The target is a hemerythrin domain-containing protein from Amaricoccus sp., possibly just one domain of it.

Target sequence: MPVRRLDHQGAGATSIERLDEVSSEALIGLALAQHAAFRETLPRLIGLAREVEATTPDRADAPRGIADLLAELAASQEEHMLREEYCIFPLMQDGPSPRLSAGIAVMSAEHDDNIQFLMRMAQLSGGYRAPAGASEIWVALCIGLERLADDLVAHIYAEERVLFPRYAQQA

Starting minibinder: SEEMERLYEEAKEAIEEKLEEVRDEDDPDEVKRIMYELLPKLKDEYEERIGPALVPVVMFEIVPLVMEALKIWKGWLEERRR

Here is the predicted structure of the unmutated complex.
Amino acid sequence: MPVRRLDHQGAGATSIERLDEVSSEALIGLALAQHAAFRETLPRLIGLAREVEATTPDRADAPRGIADLLAELAASQEEHMLREEYCIFPLMQDGPSPRLSAGIAVMSAEHDDNIQFLMRMAQLSGGYRAPAGASEIWVALCIGLERLADDLVAHIYAEERVLFPRYAQQA
Amino acid sequence: SEEMERLYEEAKEAIEEKLEEVRDEDDPDEVKRIMYELLPKLKDEYEERIGPALVPVVMFEIVPLVMEALKIWKGWLEERRR
Repeated sequence: MPVRRLDHQGAGATSIERLDEVSSEALIGLALAQHAAFRETLPRLIGLAREVEATTPDRADAPRGIADLLAELAASQEEHMLREEYCIFPLMQDGPSPRLSAGIAVMSAEHDDNIQFLMRMAQLSGGYRAPAGASEIWVALCIGLERLADDLVAHIYAEERVLFPRYAQQA
Repeated sequence: SEEMERLYEEAKEAIEEKLEEVRDEDDPDEVKRIMYELLPKLKDEYEERIGPALVPVVMFEIVPLVMEALKIWKGWLEERRR
């Protein structure tokens, strides 16, 4: 089976398309793998951001505030992920229900908050672009921030546009 | 239900008790480990008491209590380091 499909819509050439054809069980498995990746990535980027700040004390264009922003995201994301793991995903095993719908609404509101975090992260990092002459660790930080943003958007898309709608209640 | 409300209050008490036990701990990784370990323990206890189908409903409300406790502890640590 080819990894890429000829009819993919706006996705990059390396993306696996057709998430709507993936079982809910498989989508939950993907989400859990993404959760594990976020838990690994965020502390690493926080450390990198603090190192950039410590080695650029006199640079006006340094991305100050990124480490604290990432720490805020890490805390809110951990709560979000724990609720999905301990409540939302287990409730999905039993199919649609009013309690599941209420929980999903909370998760969706938190995804909106994540979008605000991404906008602030982009602003503080100058659009994930290190300036000319930036150190290698600064360049690495910007690359890592952009990858984190892309991964979080992909995670939100899979949940909001594919997984959660399968459990919407009829009005 | 009355039983689910009772479980929530018991969890809140357990979390508050554990938070006081780590009040003077300065290692964030150790405090996080201690506080997060409450979640699987409470989940297992409550499965025995109300069955697995209802436990996720209670856990939804319990997770934020653990996160709030960590926030309180972080505030105590910051005051000590000022």

All structures and binding effects described here are computed, and however plausible they look, none has been measured.

## Step 1: positions 39 and 67

What does L39->Y/M67->I do to the starting design, our first reference?

It brings a large predicted loss, and the reference stays. In the starting complex, the binder's L39, on its second helix, rests against the target's L82 and Y86, while M67, on its third helix, lies along the target's E78 and E79. The edited binder cannot be placed on the target with confidence, so there are no new contacts to compare. Tyrosine may be too bulky for the leucine's place, or the shorter, branched isoleucine may lack methionine's reach. Since the edits come together, neither can be singled out.

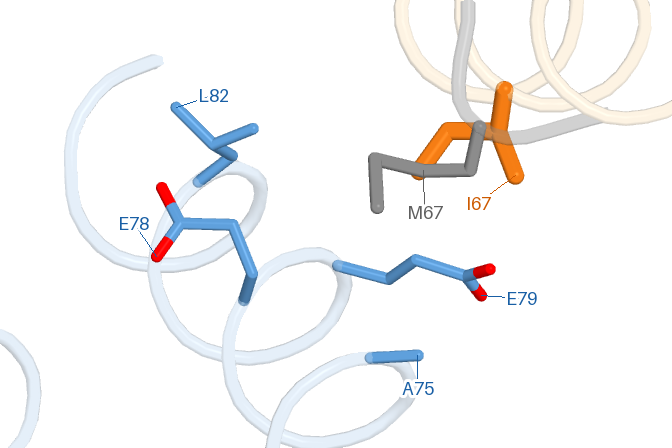
M67->I beside target residues A75, E78, E79 and L82, with the old side chain in gray, the new one in orange and the target's residues in blue. The close-ups each come from a single predicted structure, whose polar contacts are dashed; only those that persist from model to model count as bonds in the text.

## Step 2: positions 40 and 64

How does the binder respond to P40->F/P64->D?

The predicted loss is large, and both edits are dropped. The binder's P40 only grazes the target's Y86, whereas P64 sits against the target's R83. Aspartate might seem a natural partner for that arginine, but the target's acidic E79 is also close, and phenylalanine adds considerable bulk at position 40. No reliable binding arrangement emerges, so either explanation remains a guess.

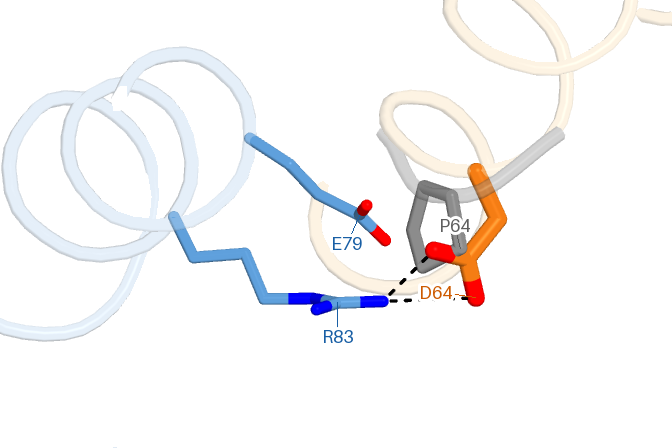
P64->D with the target's E79 and R83.

## Step 3: position 60

What follows from F60->L alone?

A large predicted loss follows, leaving the reference as it is. The binder's F60 makes a backbone hydrogen bond to the target's R83 and nestles among R83, C87, G103, V106 and M107. With leucine, the model no longer settles on a convincing complex. Both side chains are hydrophobic, so the likely difference is size and shape: a broad, flat ring can span a patch that leucine cannot.

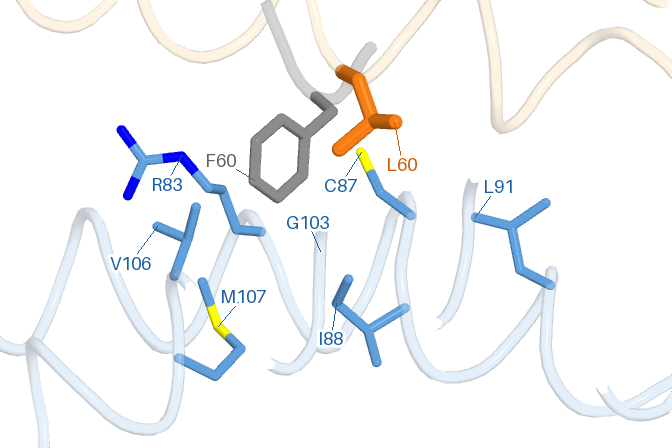
F60->L among the target's R83, C87, I88, L91, G103, V106 and M107.

## Step 4: positions 43 and 63

Where does K43->H/V63->I lead?

It leads to a predicted gain, and this design becomes the reference. The binder's H43 leans on the target's Y86, as lysine did. I63 keeps valine's contacts with the target's E79, L82 and R83, and now reaches Y86 as well. Isoleucine's extra carbon plausibly fills a little spare room, and a histidine ring may also sit well against tyrosine. The gain belongs to the pair, as neither edit is tried separately.

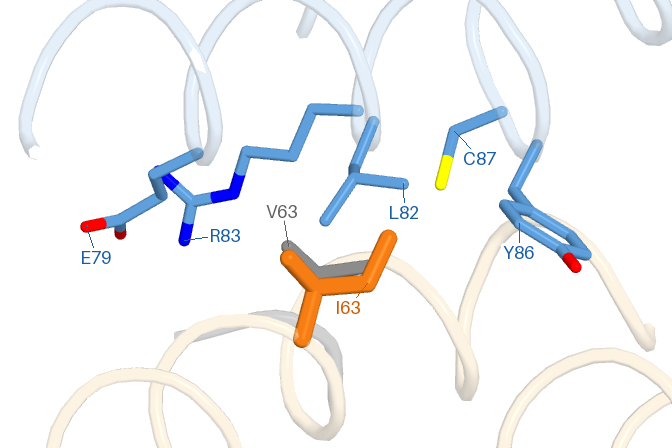
V63->I with the target's E79, L82, R83, Y86 and C87.

## Step 5: position 40

What is the effect of P40->E?

The result is a predicted gain, so E40 joins the reference. Like the proline before it, the binder's glutamate only brushes the target's Y86, and the contacts do not explain the improvement. One possibility lies within the binder: proline lacks the backbone NH that helical hydrogen bonding needs, so replacing it could steady the helix carrying Y36, L39 and H43.

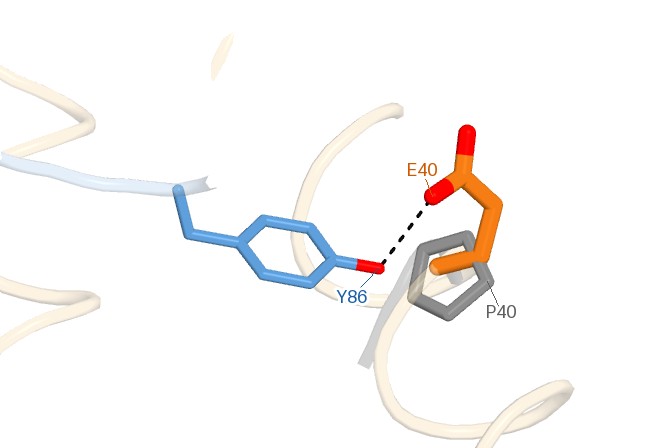
P40->E near the target's Y86.

## Step 6: position 60

How does F60->Y compare with the reference?

It gives a predicted loss, and phenylalanine stays. The binder's Y60 retains the backbone hydrogen bond to the target's R83 and still touches R83 and C87, but it loses G103, V106 and M107. The binder's P64 also parts from the target's E79, which it touches in the reference. Tyrosine differs only by a hydroxyl group, which suggests that this largely nonpolar patch has little room for a polar tip.

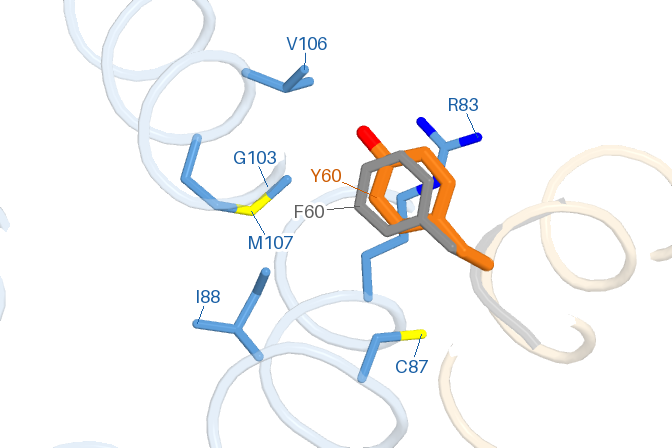
F60->Y among the target's R83, C87, I88, G103, V106 and M107.

## Step 7: positions 6 and 74

What comes of R6->E/K74->A?

The pair yields a predicted gain and is carried forward. Neither binder position, one on the first helix and the other on the third, makes lasting contact with the target before or after. The binder's Y36 even gives up its contact with the target's L82, so the interface offers no explanation. Both edits make the binder's net charge more negative, and alanine favors helices, but any role for charge or fold stability is conjecture.

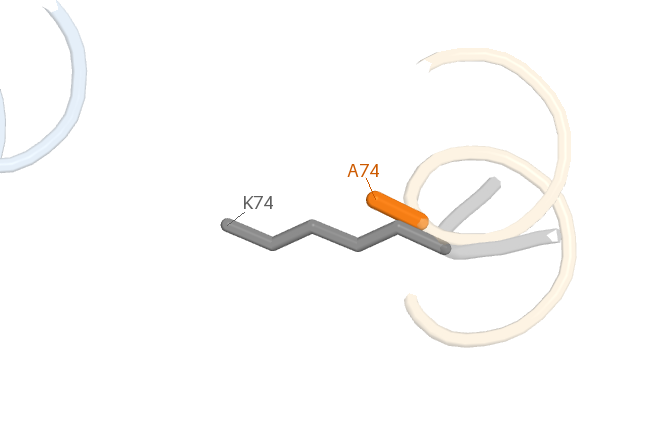
K74->A, with no target residue close enough to be drawn.

## Step 8: position 49

How does the design fare with R49->E?

Predicted binding is essentially unchanged, and the reference keeps R49. This position on the binder's second helix does not engage the target as either arginine or glutamate. The result also cautions against a simple reading of the previous step, since making the binder more negative does not help everywhere.

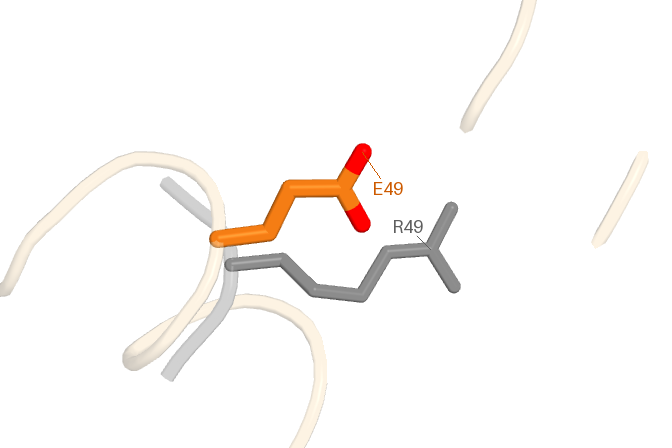
R49->E, with no target residue near enough to show.

## Step 9: position 39

What happens with L39->K?

The edit causes a large predicted loss and is discarded. The binder's K39 still lies against the target's L82 and Y86, and it adds a hydrogen bond to Y86. Elsewhere, the binder's Y36 gains a hydrogen bond to the target's E78, and E40 both presses against Y86 and hydrogen-bonds to it.

The contacts alone would therefore point the other way. A likely reason for the loss is that lysine brings a charge into a nonpolar spot, where shedding water costs more than the new hydrogen bonds return.

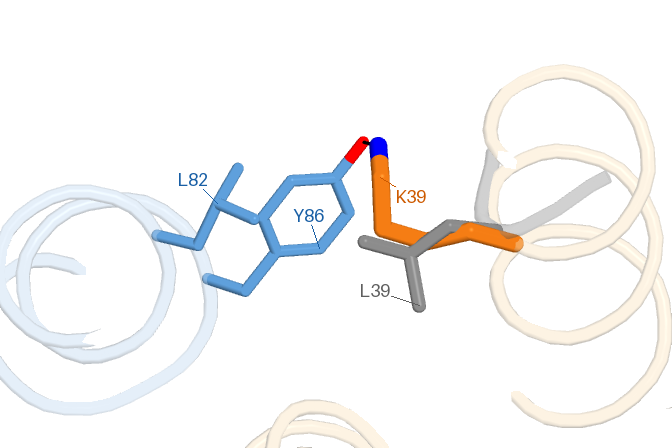
L39->K against the target's L82 and Y86.

## Step 10: position 60

What does F60->L do in the current reference?

Once again there is a large predicted loss, and F60 is retained. This time the modelled complex shows what goes missing. The binder's L60 touches only the target's C87, having lost R83, including the backbone hydrogen bond, along with G103, V106 and M107. The binder's I63 pulls away from the target's E79, and P64 from both E79 and R83. The phenyl ring thus appears to seat the neighboring stretch of helix as well as making its own contacts.

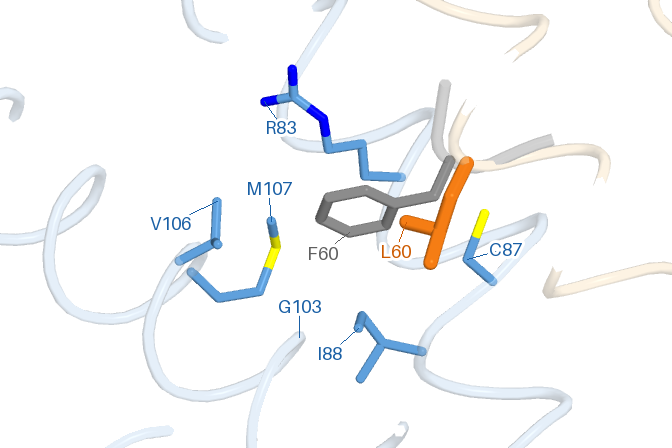
F60->L with the target's R83, C87, I88, G103, V106 and M107.

## Step 11: position 54

What does the model make of L54->K?

It predicts no real change, so the reference stands. The binder's L54, on the third helix, has only a glancing contact with the target's R99, and lysine makes no lasting contact at all. The leucine seems to contribute little, and a flexible lysine can probably turn toward water and avoid the arginine's like charge.

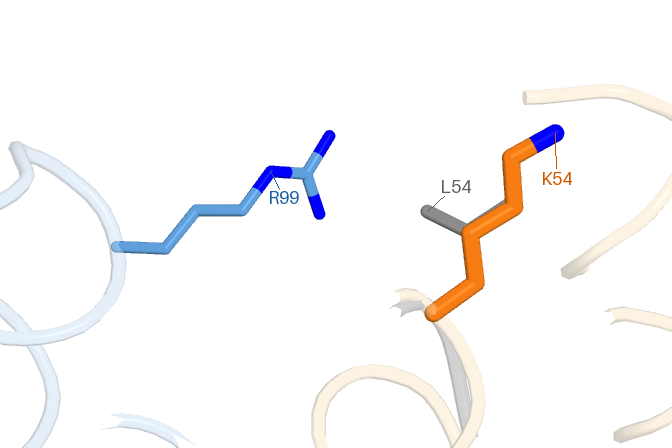
L54->K near the target's R99.

## Step 12: position 36

How does Y36->N turn out?

A predicted loss results, and tyrosine is kept. In the reference, the binder's Y36 rests against the target's E78, while the much shorter asparagine falls out of contact with the target. The ring probably provides useful cover over the glutamate's side chain, which a small polar residue cannot supply.

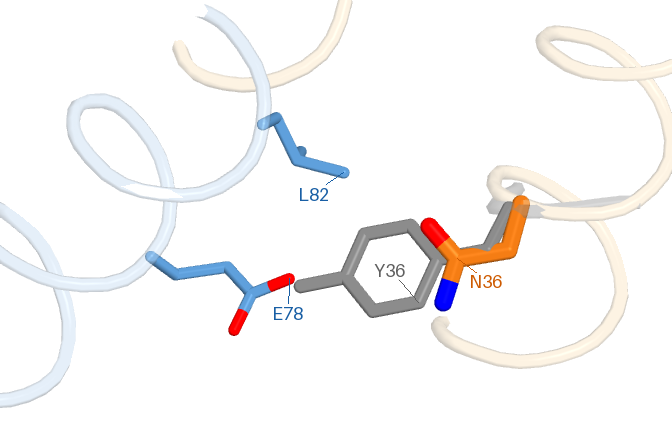
Y36->N with the target's E78 and L82.

## Step 13: positions 39 and 60

What is the outcome of L39->P/F60->Y?

The outcome is a large predicted loss, and neither edit survives. No trustworthy complex is found to replace the one in which the binder's L39 meets the target's L82 and Y86, and F60 spans the patch from R83 to M107. F60->Y alone gave a more moderate predicted loss in an earlier reference, so proline probably adds damage of its own. It removes leucine's hydrophobic reach and may distort the second helix.

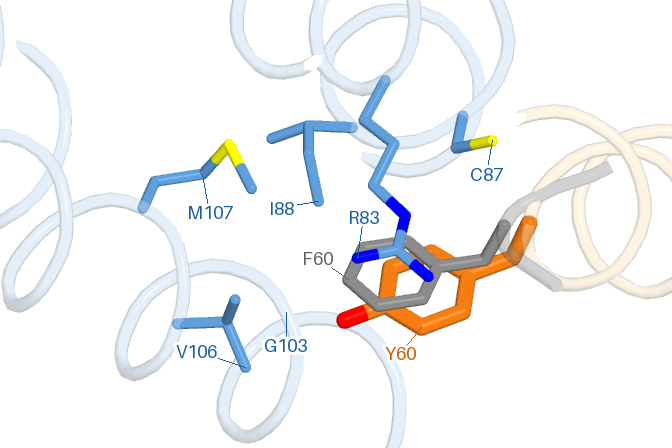
F60->Y beside the target's R83, C87, I88, G103, V106 and M107.

## Step 14: position 54

What does L54->E bring?

It brings a predicted gain, making this design the new reference. Where the binder's leucine only skimmed the target's R99, glutamate forms a salt bridge with it. The edit is made alone, and lysine at this position left predicted binding level. The benefit therefore seems to come from the complementary negative charge, since merely swapping leucine for a polar residue is not enough.

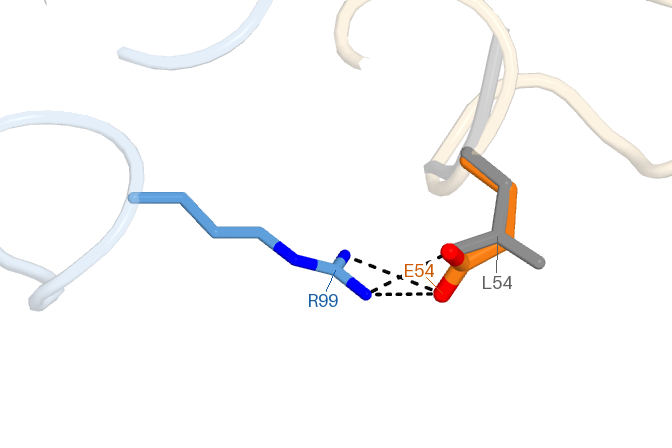
L54->E with the target's R99.

## Step 15: positions 36 and 54

Where does Y36->Q/E54->R leave the design?

It leaves it with a large predicted loss, and the reference holds. The binder's Q36 trades tyrosine's contact with the target's E78 for a hydrogen bond to Y86. R54 loses the salt bridge to the target's R99 and finds no other partner. Earlier steps suggest that both the ring at 36 and the acid at 54 are useful, so both edits may contribute, though their shares are unknown.

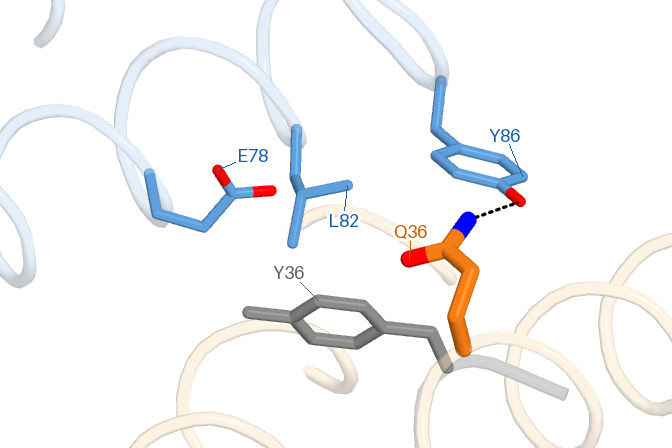
Y36->Q with the target's E78, L82 and Y86.

## Step 16: position 54

How does E54->D measure up?

Predicted binding stays about level, and the reference keeps E54. The binder's D54 also forms a salt bridge with the target's R99, and the neighboring A53 gains a backbone hydrogen bond to that arginine, with no evident benefit. At this position, negative charge appears to matter more than side-chain length.

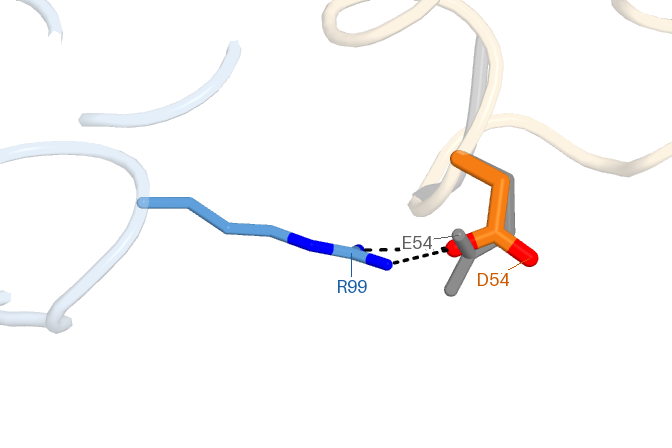
E54->D with the target's R99.

## What does this target want from a binder?

The best design overall is the one from step 14, which carries R6->E/P40->E/K43->H/L54->E/V63->I/K74->A. It shows a large predicted gain over the start, and its interface is modelled with confidence.

Final minibinder: SEEMEELYEEAKEAIEEKLEEVRDEDDPDEVKRIMYELLEKLHDEYEERIGPAEVPVVMFEIIPLVMEALKIWAGWLEERRR

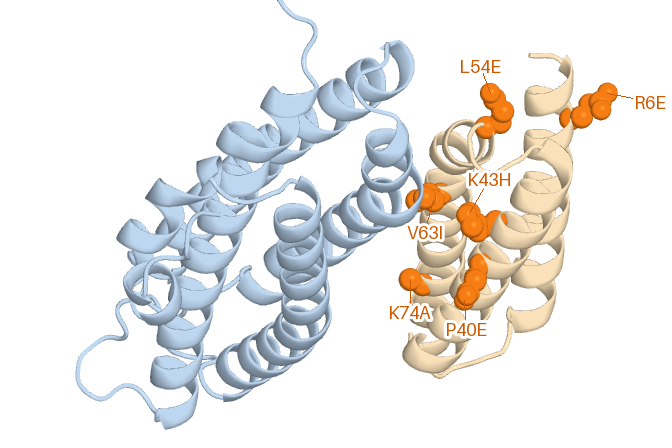
The whole final complex, with the target in pale blue, the binder in pale orange and the side chains that differ from the start as orange spheres.

The predictions favor a mostly hydrophobic face, built from the binder's second and third helices and laid across a helical surface of the target. At its center they favor phenylalanine at 60, fitted among the target's R83, C87, G103, V106 and M107, and leucine at 39, against L82 and Y86. The binder's I63 and H43, which help as a pair, join L39 and M59 around the target's Y86.

Toward the edges, the predictions favor tyrosine at 36 against the target's E78, and either glutamate or aspartate at 54 opposite R99. Glutamate is also preferred to proline at 40, and E6 with A74 helps for reasons the contacts do not reveal. The rest of the face comes from the binder's P56 on the target's C87 and L91, V57 on R99, P64 on E79 and R83, and M67 on E78 and E79, though none of these is tested alone.

The predictions argue against leucine or tyrosine at 60, lysine at 39 and a small polar residue at 36, while a positive charge at 54 forgoes the salt bridge. Extra hydrogen bonds are no guarantee of a predicted gain on this target, especially when they come at the expense of a well-fitted hydrophobic side chain.